Designing a minibinder against Hypp1036

The target was Hypp1036 from Branchiostoma lanceolatum, possibly a single domain of it: MSGQEKYKGVAFLPKPSDPKDGLAKVTLKISSLMDQSWPGISVTEVMVPPGTSVYNLMLQAAHDGAVEFEAVWSGKNWSHFIYSINGLKEMQPAAESYTVWAFGDGERNSFHRDVDLVSVKDGDIIEFLYTRFK

The starting binder had 94 residues: QIIYFFDFYFFFNEKNYEIAFKILEKLSPLFQKLIKKAKKEGIDVNEMLRLNRDELRKIVRSILEEYGIPLSDDEVDQIIKQAYYQFQYQQYLQ

This is the structural model for those sequences.
């Protein structure tokens, strides 16, 4: 379990004092297929420099107070894996009940987990979806 | 700012922010070079960072050696990623 150190992305920072300098506006969606009434479901807008990774988008969102998350670094993948959002953790191996946090563009046609290797641009939608993994 | 360095600070066990600022200062010119190179070559800047991780690691380790701090490649890589986050944000706070 190398690199398995909990990272609590909750932080407090002031918002940028001059956001007109070309920041990207990204829609961040937190969704659950397992419990659609879960209070951690949200849709927010996050301002980040263009080319910011999805992981750093989540750091900024946490800084803004819009989300809490936990992640573990994988040197093999050169990326974090987010395993908990707003207190909802991935279910570890039991028979067939794995769950995962995966992200995509909101169309739910493809999903990714390598949050450090995908960047965002203005107008993007990033949706983290809690779902059953087979 | 102290809040932006929170996870940085955690890696150094609250020793001081001096090391974090030196790392950011030394990495910043290379980050700017890699951003320009990624634009020129048409690849994702985060992939450009990954492709150049050995050079980035070398810079971080040279500073850590000055302070006698031995860290694994995984820990150094996380420092690089967090420094890049801080670097990007500082471009918009001035």
């Amino acid at each position: 379990m190398s690199g398995q150190e909990k990272y609590k992305g909750v932080a407090f920072l002031p918002k940028p004092s001059d956001p007109k300098d070309g920041l990207a506006k990204v829609t961040l969606k937190i969704s659950s297929l397992m419990d659609q009434s879960w209070p951690g479901i949200s849709v927010t807008e996050v301002m980040v420099p263009p080319g910011t990774s999805v992981y750093n988008l989540m750091l900024q969102a946490a800084h803004d107070g819009a989300v809490e998350f936990e992640a573990v670094w994988s040197g093999k993948n050169w990326s974090h894996f987010i395993y908990s959002i707003n207190g909802l953790k991935e279910m570890q191996p039991a028979a067939e009940s794995y769950t995962v946090w995966a992200f995509g563009d909101g169309e739910r046609n493809s999903f990714h987990r390598d949050v450090d290797l995908v960047s965002v641009k203005d107008g993007d939608i990033i949706e983290f979806l809690y779902t059953r993994f087979k | 700012q102290i809040i932006y360095f929170f996870d940085f600070y955690f890696f150094f066990n609250e020793k001081n922010y001096e090391i974090a600022f030196k790392i950011l200062e030394k990495l910043s010119p290379l980050f700017q070079k890699l951003i320009k190179k990624a634009k020129k070559e048409g690849i994702d800047v985060n992939e450009m960072l990954r492709l150049n991780r050995d050079e980035l690691r070398k810079i971080v380790r040279s500073i850590l050696e000055e302070y006698g701090i031995p860290l694994s490649d995984d820990e150094v890589d996380q420092i690089i990623k967090q420094a890049y986050y801080q670097f990007q944000y500082q471009q918009y706070l001035q």

The binder initially lay across target Trp73 and Trp78, a helix bearing Asn56 and Gln60, and loops containing Leu23 and Pro49. Its third and fourth helices supplied most of the contacts. All structures and outcomes here were predicted by computer, and none was measured.

1. The first variant had leucine in place of binder Ile2, which lacked steady contacts, and tryptophan in place of fourth-helix Tyr89, which touched target Pro16 and Gln60. The predicted gain was large, and both entered the working design. Leu2 only grazed target Pro14, whereas Trp89 lay against target Leu23, Met47, Val48 and Pro49. The larger ring probably covered this hydrophobic patch better.

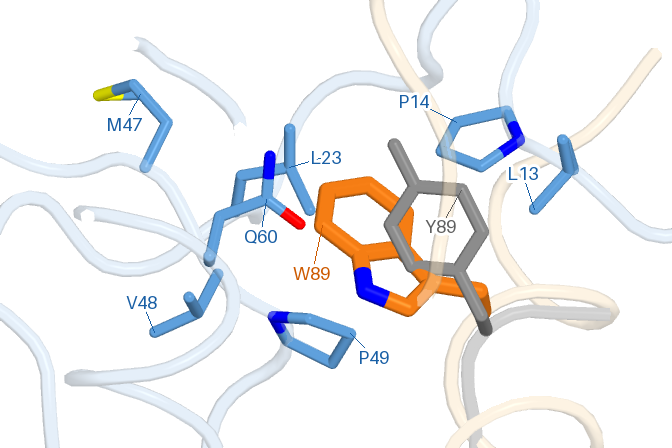
Tryptophan in place of Tyr89 near target Leu23 and Pro49, with the old side chain gray, the new orange and target residues blue. Here and below, any dashes link polar atoms that lie close in one sampled model; the description keeps to bonds found in a majority of the models.

2. Asparagine and tryptophan replaced binder Gln1 and Phe21, both outside the interface, and tyrosine replaced Gln78, which touched target Trp73 and hydrogen-bonded to His80. The variant ranked lower. Tyr78 reached target Glu5 and His80 without that bond, which may have contributed.

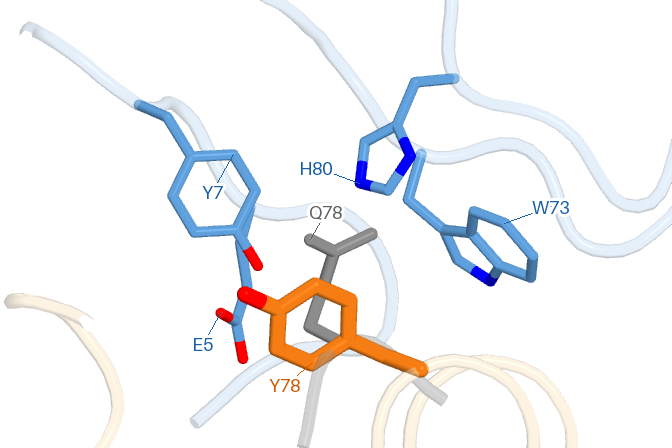
Tyrosine in place of Gln78, with target Glu5, Trp73 and His80.

3. This variant put tryptophan in place of binder Phe21, alanine in place of Trp89 on the hydrophobic patch, and tyrosine in place of Gln91, whose backbone bonded to target Lys20. Predicted binding was far weaker. No reliable complex emerged, plausibly because a methyl group could not cover the patch.

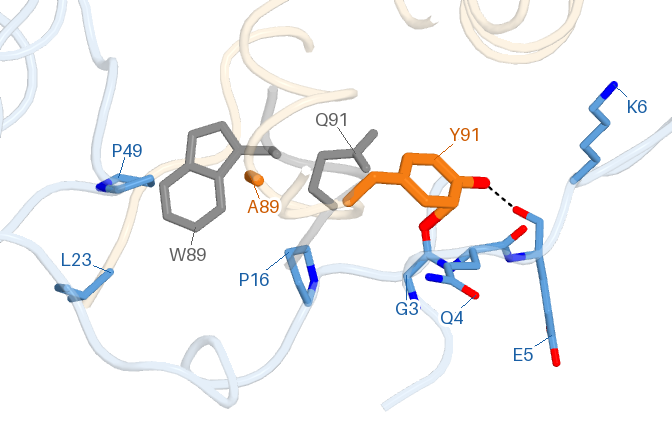
Alanine and tyrosine in place of Trp89 and Gln91, with target Pro16, Leu23 and Pro49.

4. Lysine replaced binder Ile3, which brushed target Leu13, and tyrosine replaced Trp89 on the patch. A large predicted loss followed. The binder shifted, and Tyr89 kept target Pro49 and bonded to Gln60 but left Leu23, Met47 and Val48. A polar bond apparently did not compensate for the uncovered surface.

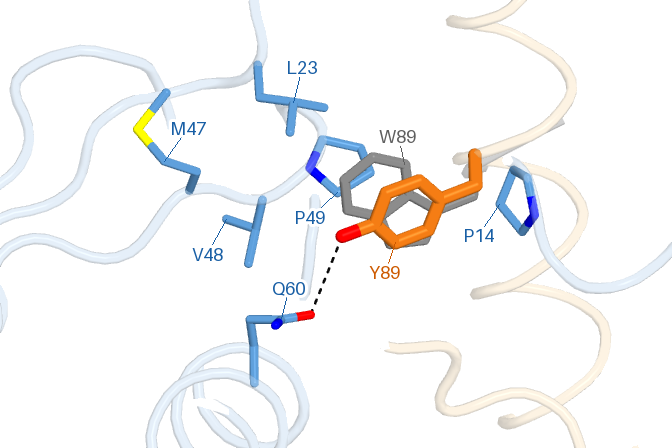
Tyrosine in place of Trp89, with target Leu23, Met47, Val48, Pro49 and Gln60.

5. Lysine replaced third-helix Arg50, which touched target Trp78 and Leu117, and asparagine replaced fourth-helix Lys81, which touched both target tryptophans and formed a salt bridge with Asp116. The variant ranked higher and became the working design. Lys50 kept the old contacts, while Asn81 retained only target Trp73. The binder moved, forming hydrogen bonds from its Asp77 to target Trp73 and its Arg53 to the target Lys76 backbone. This reseating may have outweighed the lost salt bridge.

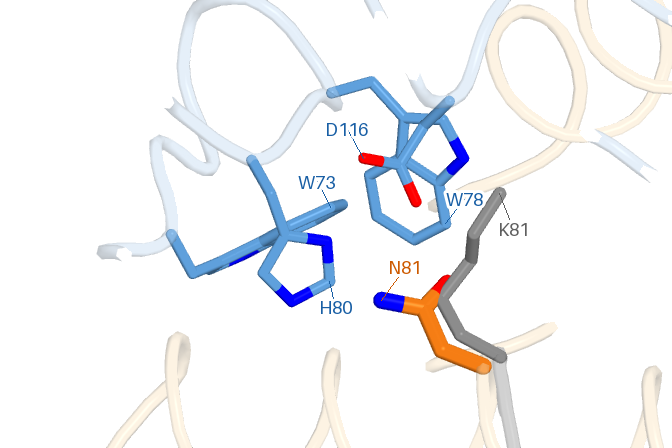
Asparagine in place of Lys81, with target Trp73, Trp78 and Asp116.

6. Tyrosine replaced binder Phe8, which had no steady partner, and glutamate replaced Gln88, which touched target Pro49 and bonded to the Gly51 backbone. Predicted binding fell sharply. Glu88 stayed against the proline but lost the bond, perhaps because a carboxylate cannot donate hydrogen to a backbone carbonyl.

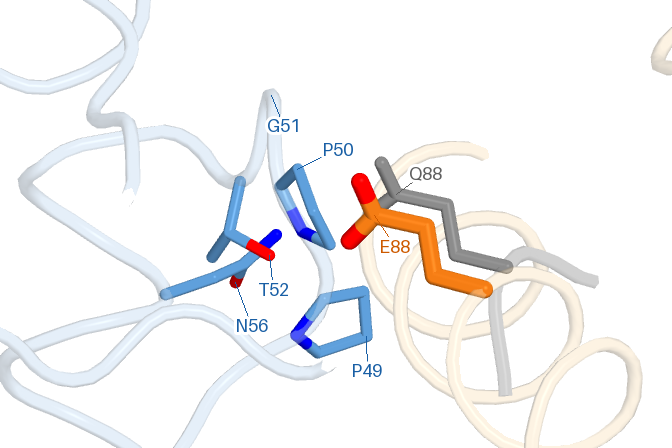
Glutamate in place of Gln88, with target Pro49 and Gly51.

7. Glutamate in place of Gln88 was combined with valine in place of binder Ile3, now out of contact, and proline in place of Asn81, beside target Trp73. The result was a predicted loss. Pro81 met target Trp78 instead, and the bonds to target Gly51 from position 88 and Trp73 from Asp77 disappeared. Proline may have distorted the helix, although the drop was smaller than in variant 6.

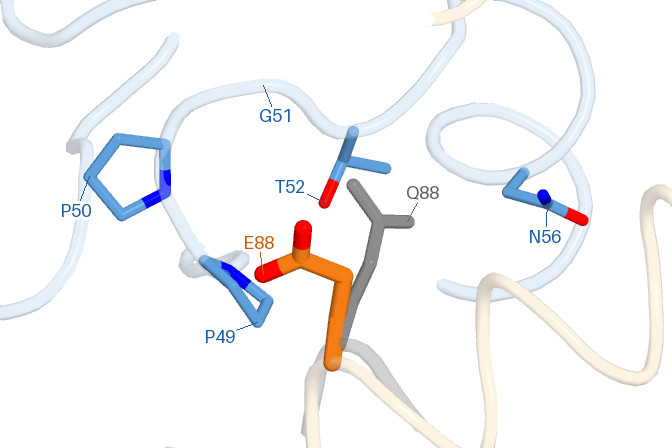
Glutamate in place of Gln88 beside target Pro49, Pro50 and Gly51.

8. Three binder positions reverted: isoleucine in place of the noncontacting Leu2, arginine in place of Lys50 at target Trp78 and Leu117, and tyrosine in place of Trp89 on the patch. The variant ranked far lower and gave no dependable structure. Together with variant 4, this cast suspicion on the smaller ring at 89.

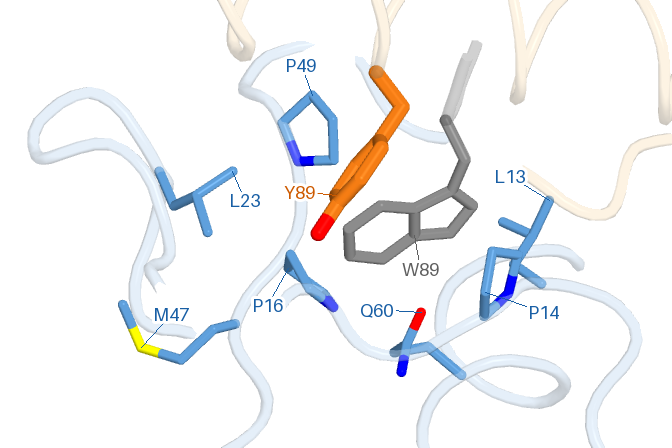
Tyrosine in place of Trp89, with target Pro14, Leu23 and Pro49.

9. Phenylalanine replaced both binder Arg53, which touched target Trp78 and bonded to the Gly75 and Lys76 backbone, and Tyr92, which rested on target Gly22, Leu23, Pro49 and Pro50. The predicted loss was large. Phe53 kept the tryptophan contact but could not make those bonds, and Phe92 left the prolines for target Lys20. Either change could have been responsible.

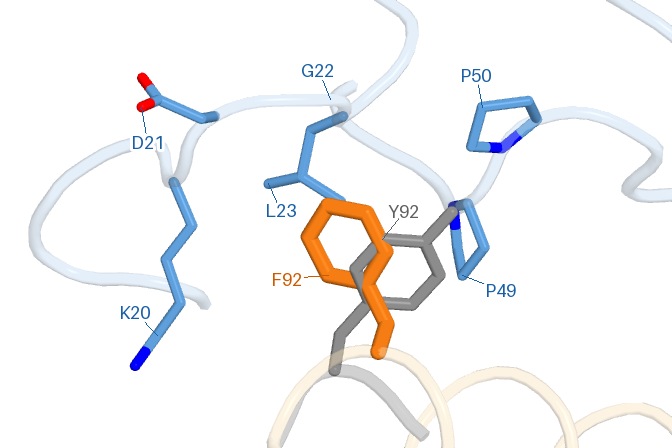
Phenylalanine in place of Tyr92, with target Lys20, Leu23, Pro49 and Pro50.

10. Tyrosine replaced binder Phe5, outside the interface; leucine replaced Ile80, on target Trp78; and glutamine replaced Tyr85, which touched target Leu13 and Asn56 and bonded to Gln60. Predicted binding was much weaker. Leu80 kept its partner, but Gln85 met only target Asn56. Despite a hydrogen bond there, it probably offered too little nonpolar surface.

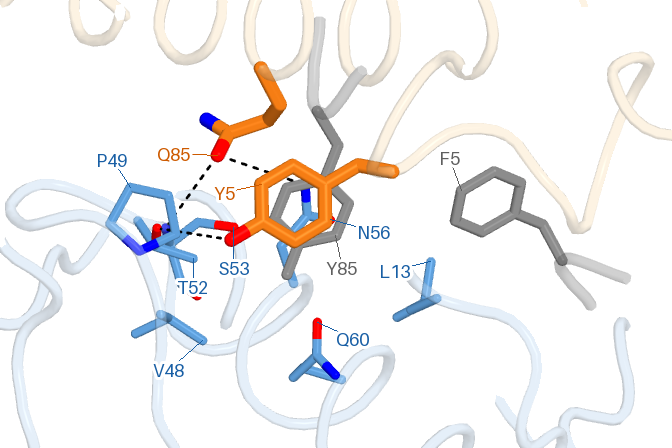
Glutamine and tyrosine in place of Tyr85 and Phe5, with target Leu13, Asn56 and Gln60.

11. Leucine replaced binder Phe5, valine replaced Leu49, which grazed target Trp78, and phenylalanine replaced Tyr85, the partner of target Gln60. A predicted gain carried all three into the working design. As the binder shifted, Leu5 brushed target Leu13 and Pro14, Val49 settled on Trp78, and Phe85 lay against Thr52, Asn56 and Leu59. Closer nonpolar packing was a likely reason, though no substitution was tested alone.

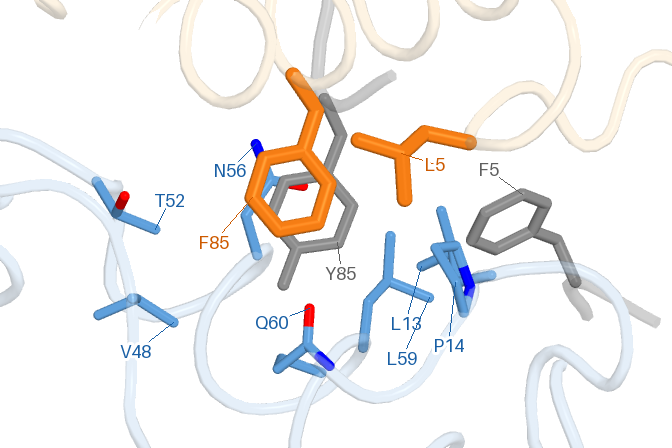
Phenylalanine and leucine in place of Tyr85 and Phe5, with target Leu13, Thr52, Asn56 and Leu59.

12. Arginine replaced binder Glu47, beside target Leu117; proline replaced the noncontacting Gln82; and glutamine replaced Phe85, against the target helix. The variant ranked far lower. Arg47 gained a salt bridge with target Asp114, but Gln85 lost Thr52 and Leu59. Reduced packing and a proline within the helix were both plausible causes.

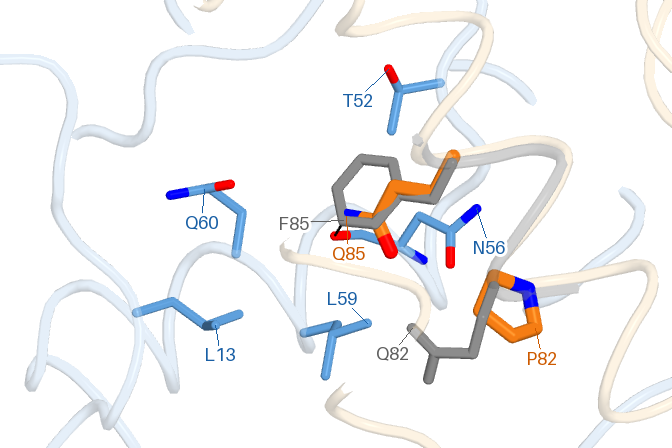
Glutamine and proline in place of Phe85 and Gln82, with target Thr52, Asn56 and Leu59.

13. Phenylalanine replaced both binder Leu5, at the interface edge, and Trp89, which now also bonded to target Gln60. Serine replaced Asp44, which bonded to target Ser119. A large predicted loss resulted, and the binder could not be placed confidently. The smaller ring and shorter polar side chain may each have lost their reach.

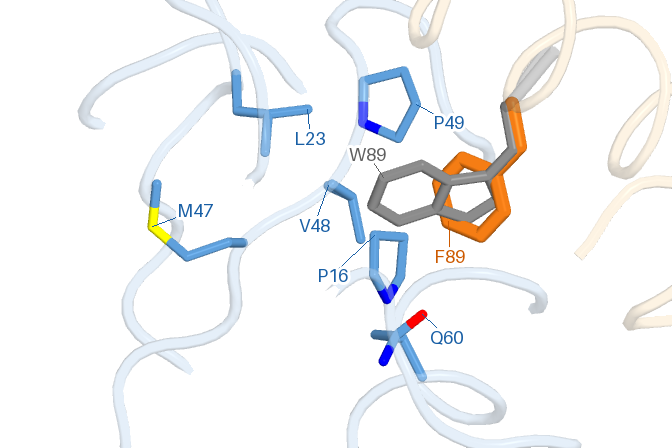
Phenylalanine in place of Trp89, with target Leu23, Pro49 and Gln60.

14. Lysine replaced binder Leu5, isoleucine replaced Asp7, which grazed target Val10 and Phe12, and tyrosine replaced binder Phe12, which touched the target's own Phe12. Predicted binding weakened. None of the new residues held a steady contact, suggesting that this edge had contributed something.

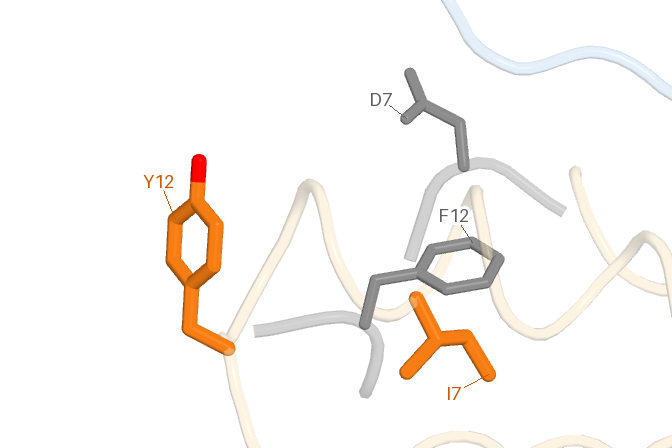
Tyrosine and isoleucine in place of binder Phe12 and Asp7, with the old binder laid onto the new pose and no target residue close enough to draw.

15. Tyrosine replaced both binder Phe12, at target Phe12, and Phe85, at target Thr52, Asn56 and Leu59. Isoleucine replaced Glu75, which brushed target Met1. The variant ranked much lower. Tyr12 again lost contact, and Tyr85 regained the bond to target Gln60 but left Leu59. As in variant 11, the unhydroxylated ring appeared to fit better.

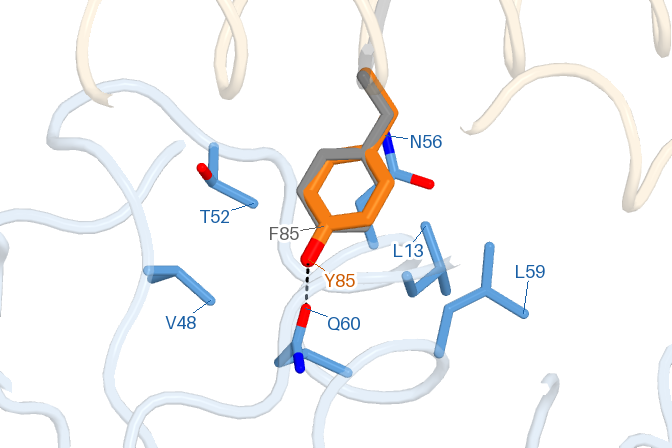
Tyrosine in place of Phe85, with target Leu13, Leu59 and Gln60.

16. Tryptophan replaced binder Leu5; serine replaced Asn46, which bonded to the target Gly51 backbone and touched Ser53 and Leu117; and isoleucine replaced Tyr92, beside target Pro49 and Pro50. Predicted binding dropped steeply. With no trustworthy complex, the cause remained open.

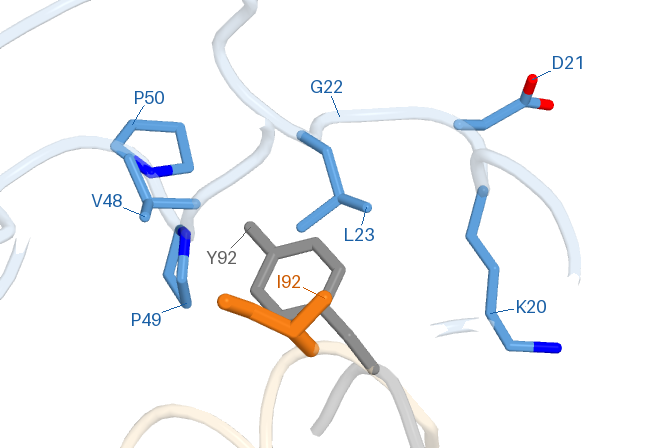
Isoleucine in place of Tyr92 near target Leu23, Pro49 and Pro50, with the variant laid onto the earlier design's pose.

17. Glutamine replaced binder Asn46, at target Gly51, and methionine replaced Phe85, against the target helix. The predicted loss was large. Gln46 preserved the old contacts and Met85 lost only target Thr52, while binder Trp89 lost its bond to target Gln60 and Tyr92 left target Pro50. These modest changes did not fully explain the drop.

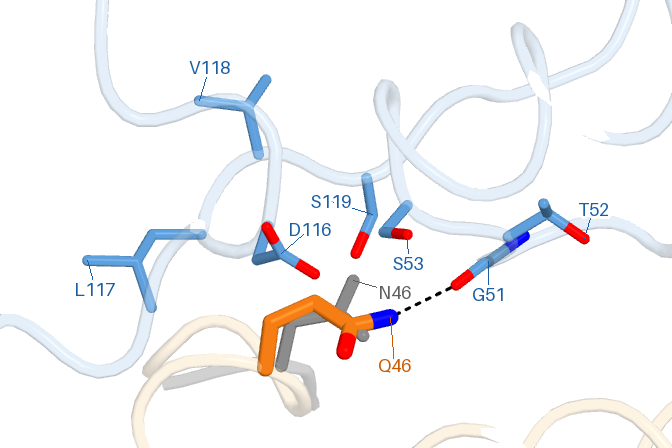
Glutamine in place of Asn46, with target Gly51, Ser53 and Leu117.

18. Tyrosine replaced binder Asn46, leucine replaced Asp77, which bonded to target Trp73 and touched Trp78, and isoleucine replaced Asn81, also on target Trp73. The variant ranked far lower, without a credible binding arrangement. Larger, more hydrophobic side chains may have disrupted the hydrogen bonds at these positions.

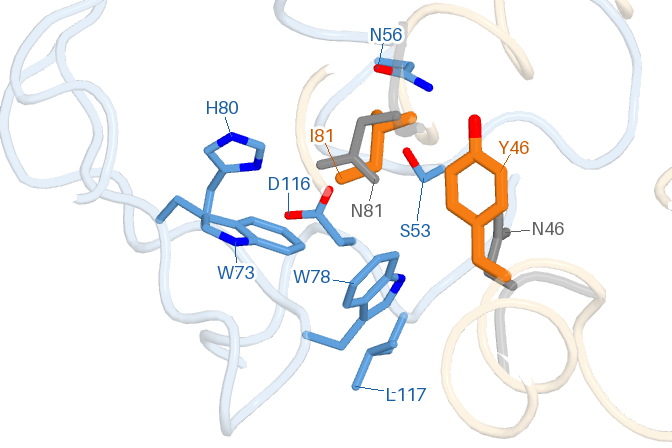
Tyrosine and isoleucine in place of Asn46 and Asn81 near target Ser53 and Trp73, with the variant laid onto the earlier design's pose.

Variant 11 was the best overall, ranking far above the start with a confidently predicted interface. It carried new binder residues Leu2, Leu5, Val49, Lys50, Asn81, Phe85 and Trp89.

The final sequence was: QLIYLFDFYFFFNEKNYEIAFKILEKLSPLFQKLIKKAKKEGIDVNEMVKLNRDELRKIVRSILEEYGIPLSDDEVDQIINQAYFQFQWQQYLQ

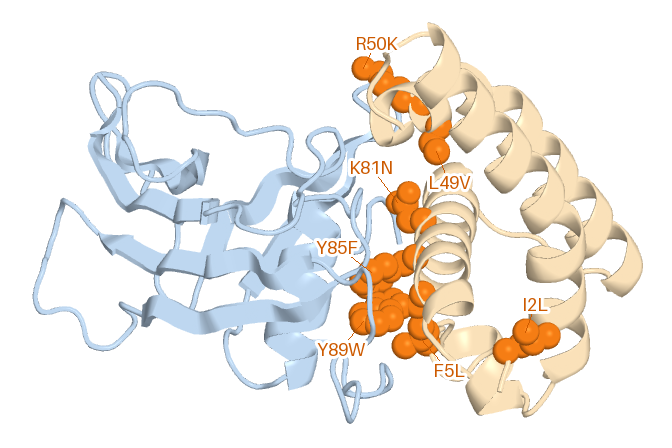
The final complex, with the target pale blue, the binder pale orange and side chains differing from the start as orange spheres.

The predictions favored aromatic residues along the binder's fourth helix: tryptophan at 89 over target Leu23, Met47, Val48 and Pro49, phenylalanine at 85 against Thr52, Asn56 and Leu59, and tyrosine at 92 beside Pro49 and Pro50. Around target Trp73 and Trp78, they favored nonpolar binder Val49 and Ile80 together with Lys50, Arg53, Asp77 and Asn81. Hydrogen bonds completed the interface, from binder Asp44 to target Ser119, Gln78 to target His80, and Asn46 and Gln88 to the target Gly51 backbone.

Because substitutions came in groups, the cautions rest on inference. The predictions disfavored smaller residues at 89, polar or flexible ones at 85, glutamate at 88, tyrosine at 12, replacing Asn46, and proline within the fourth helix.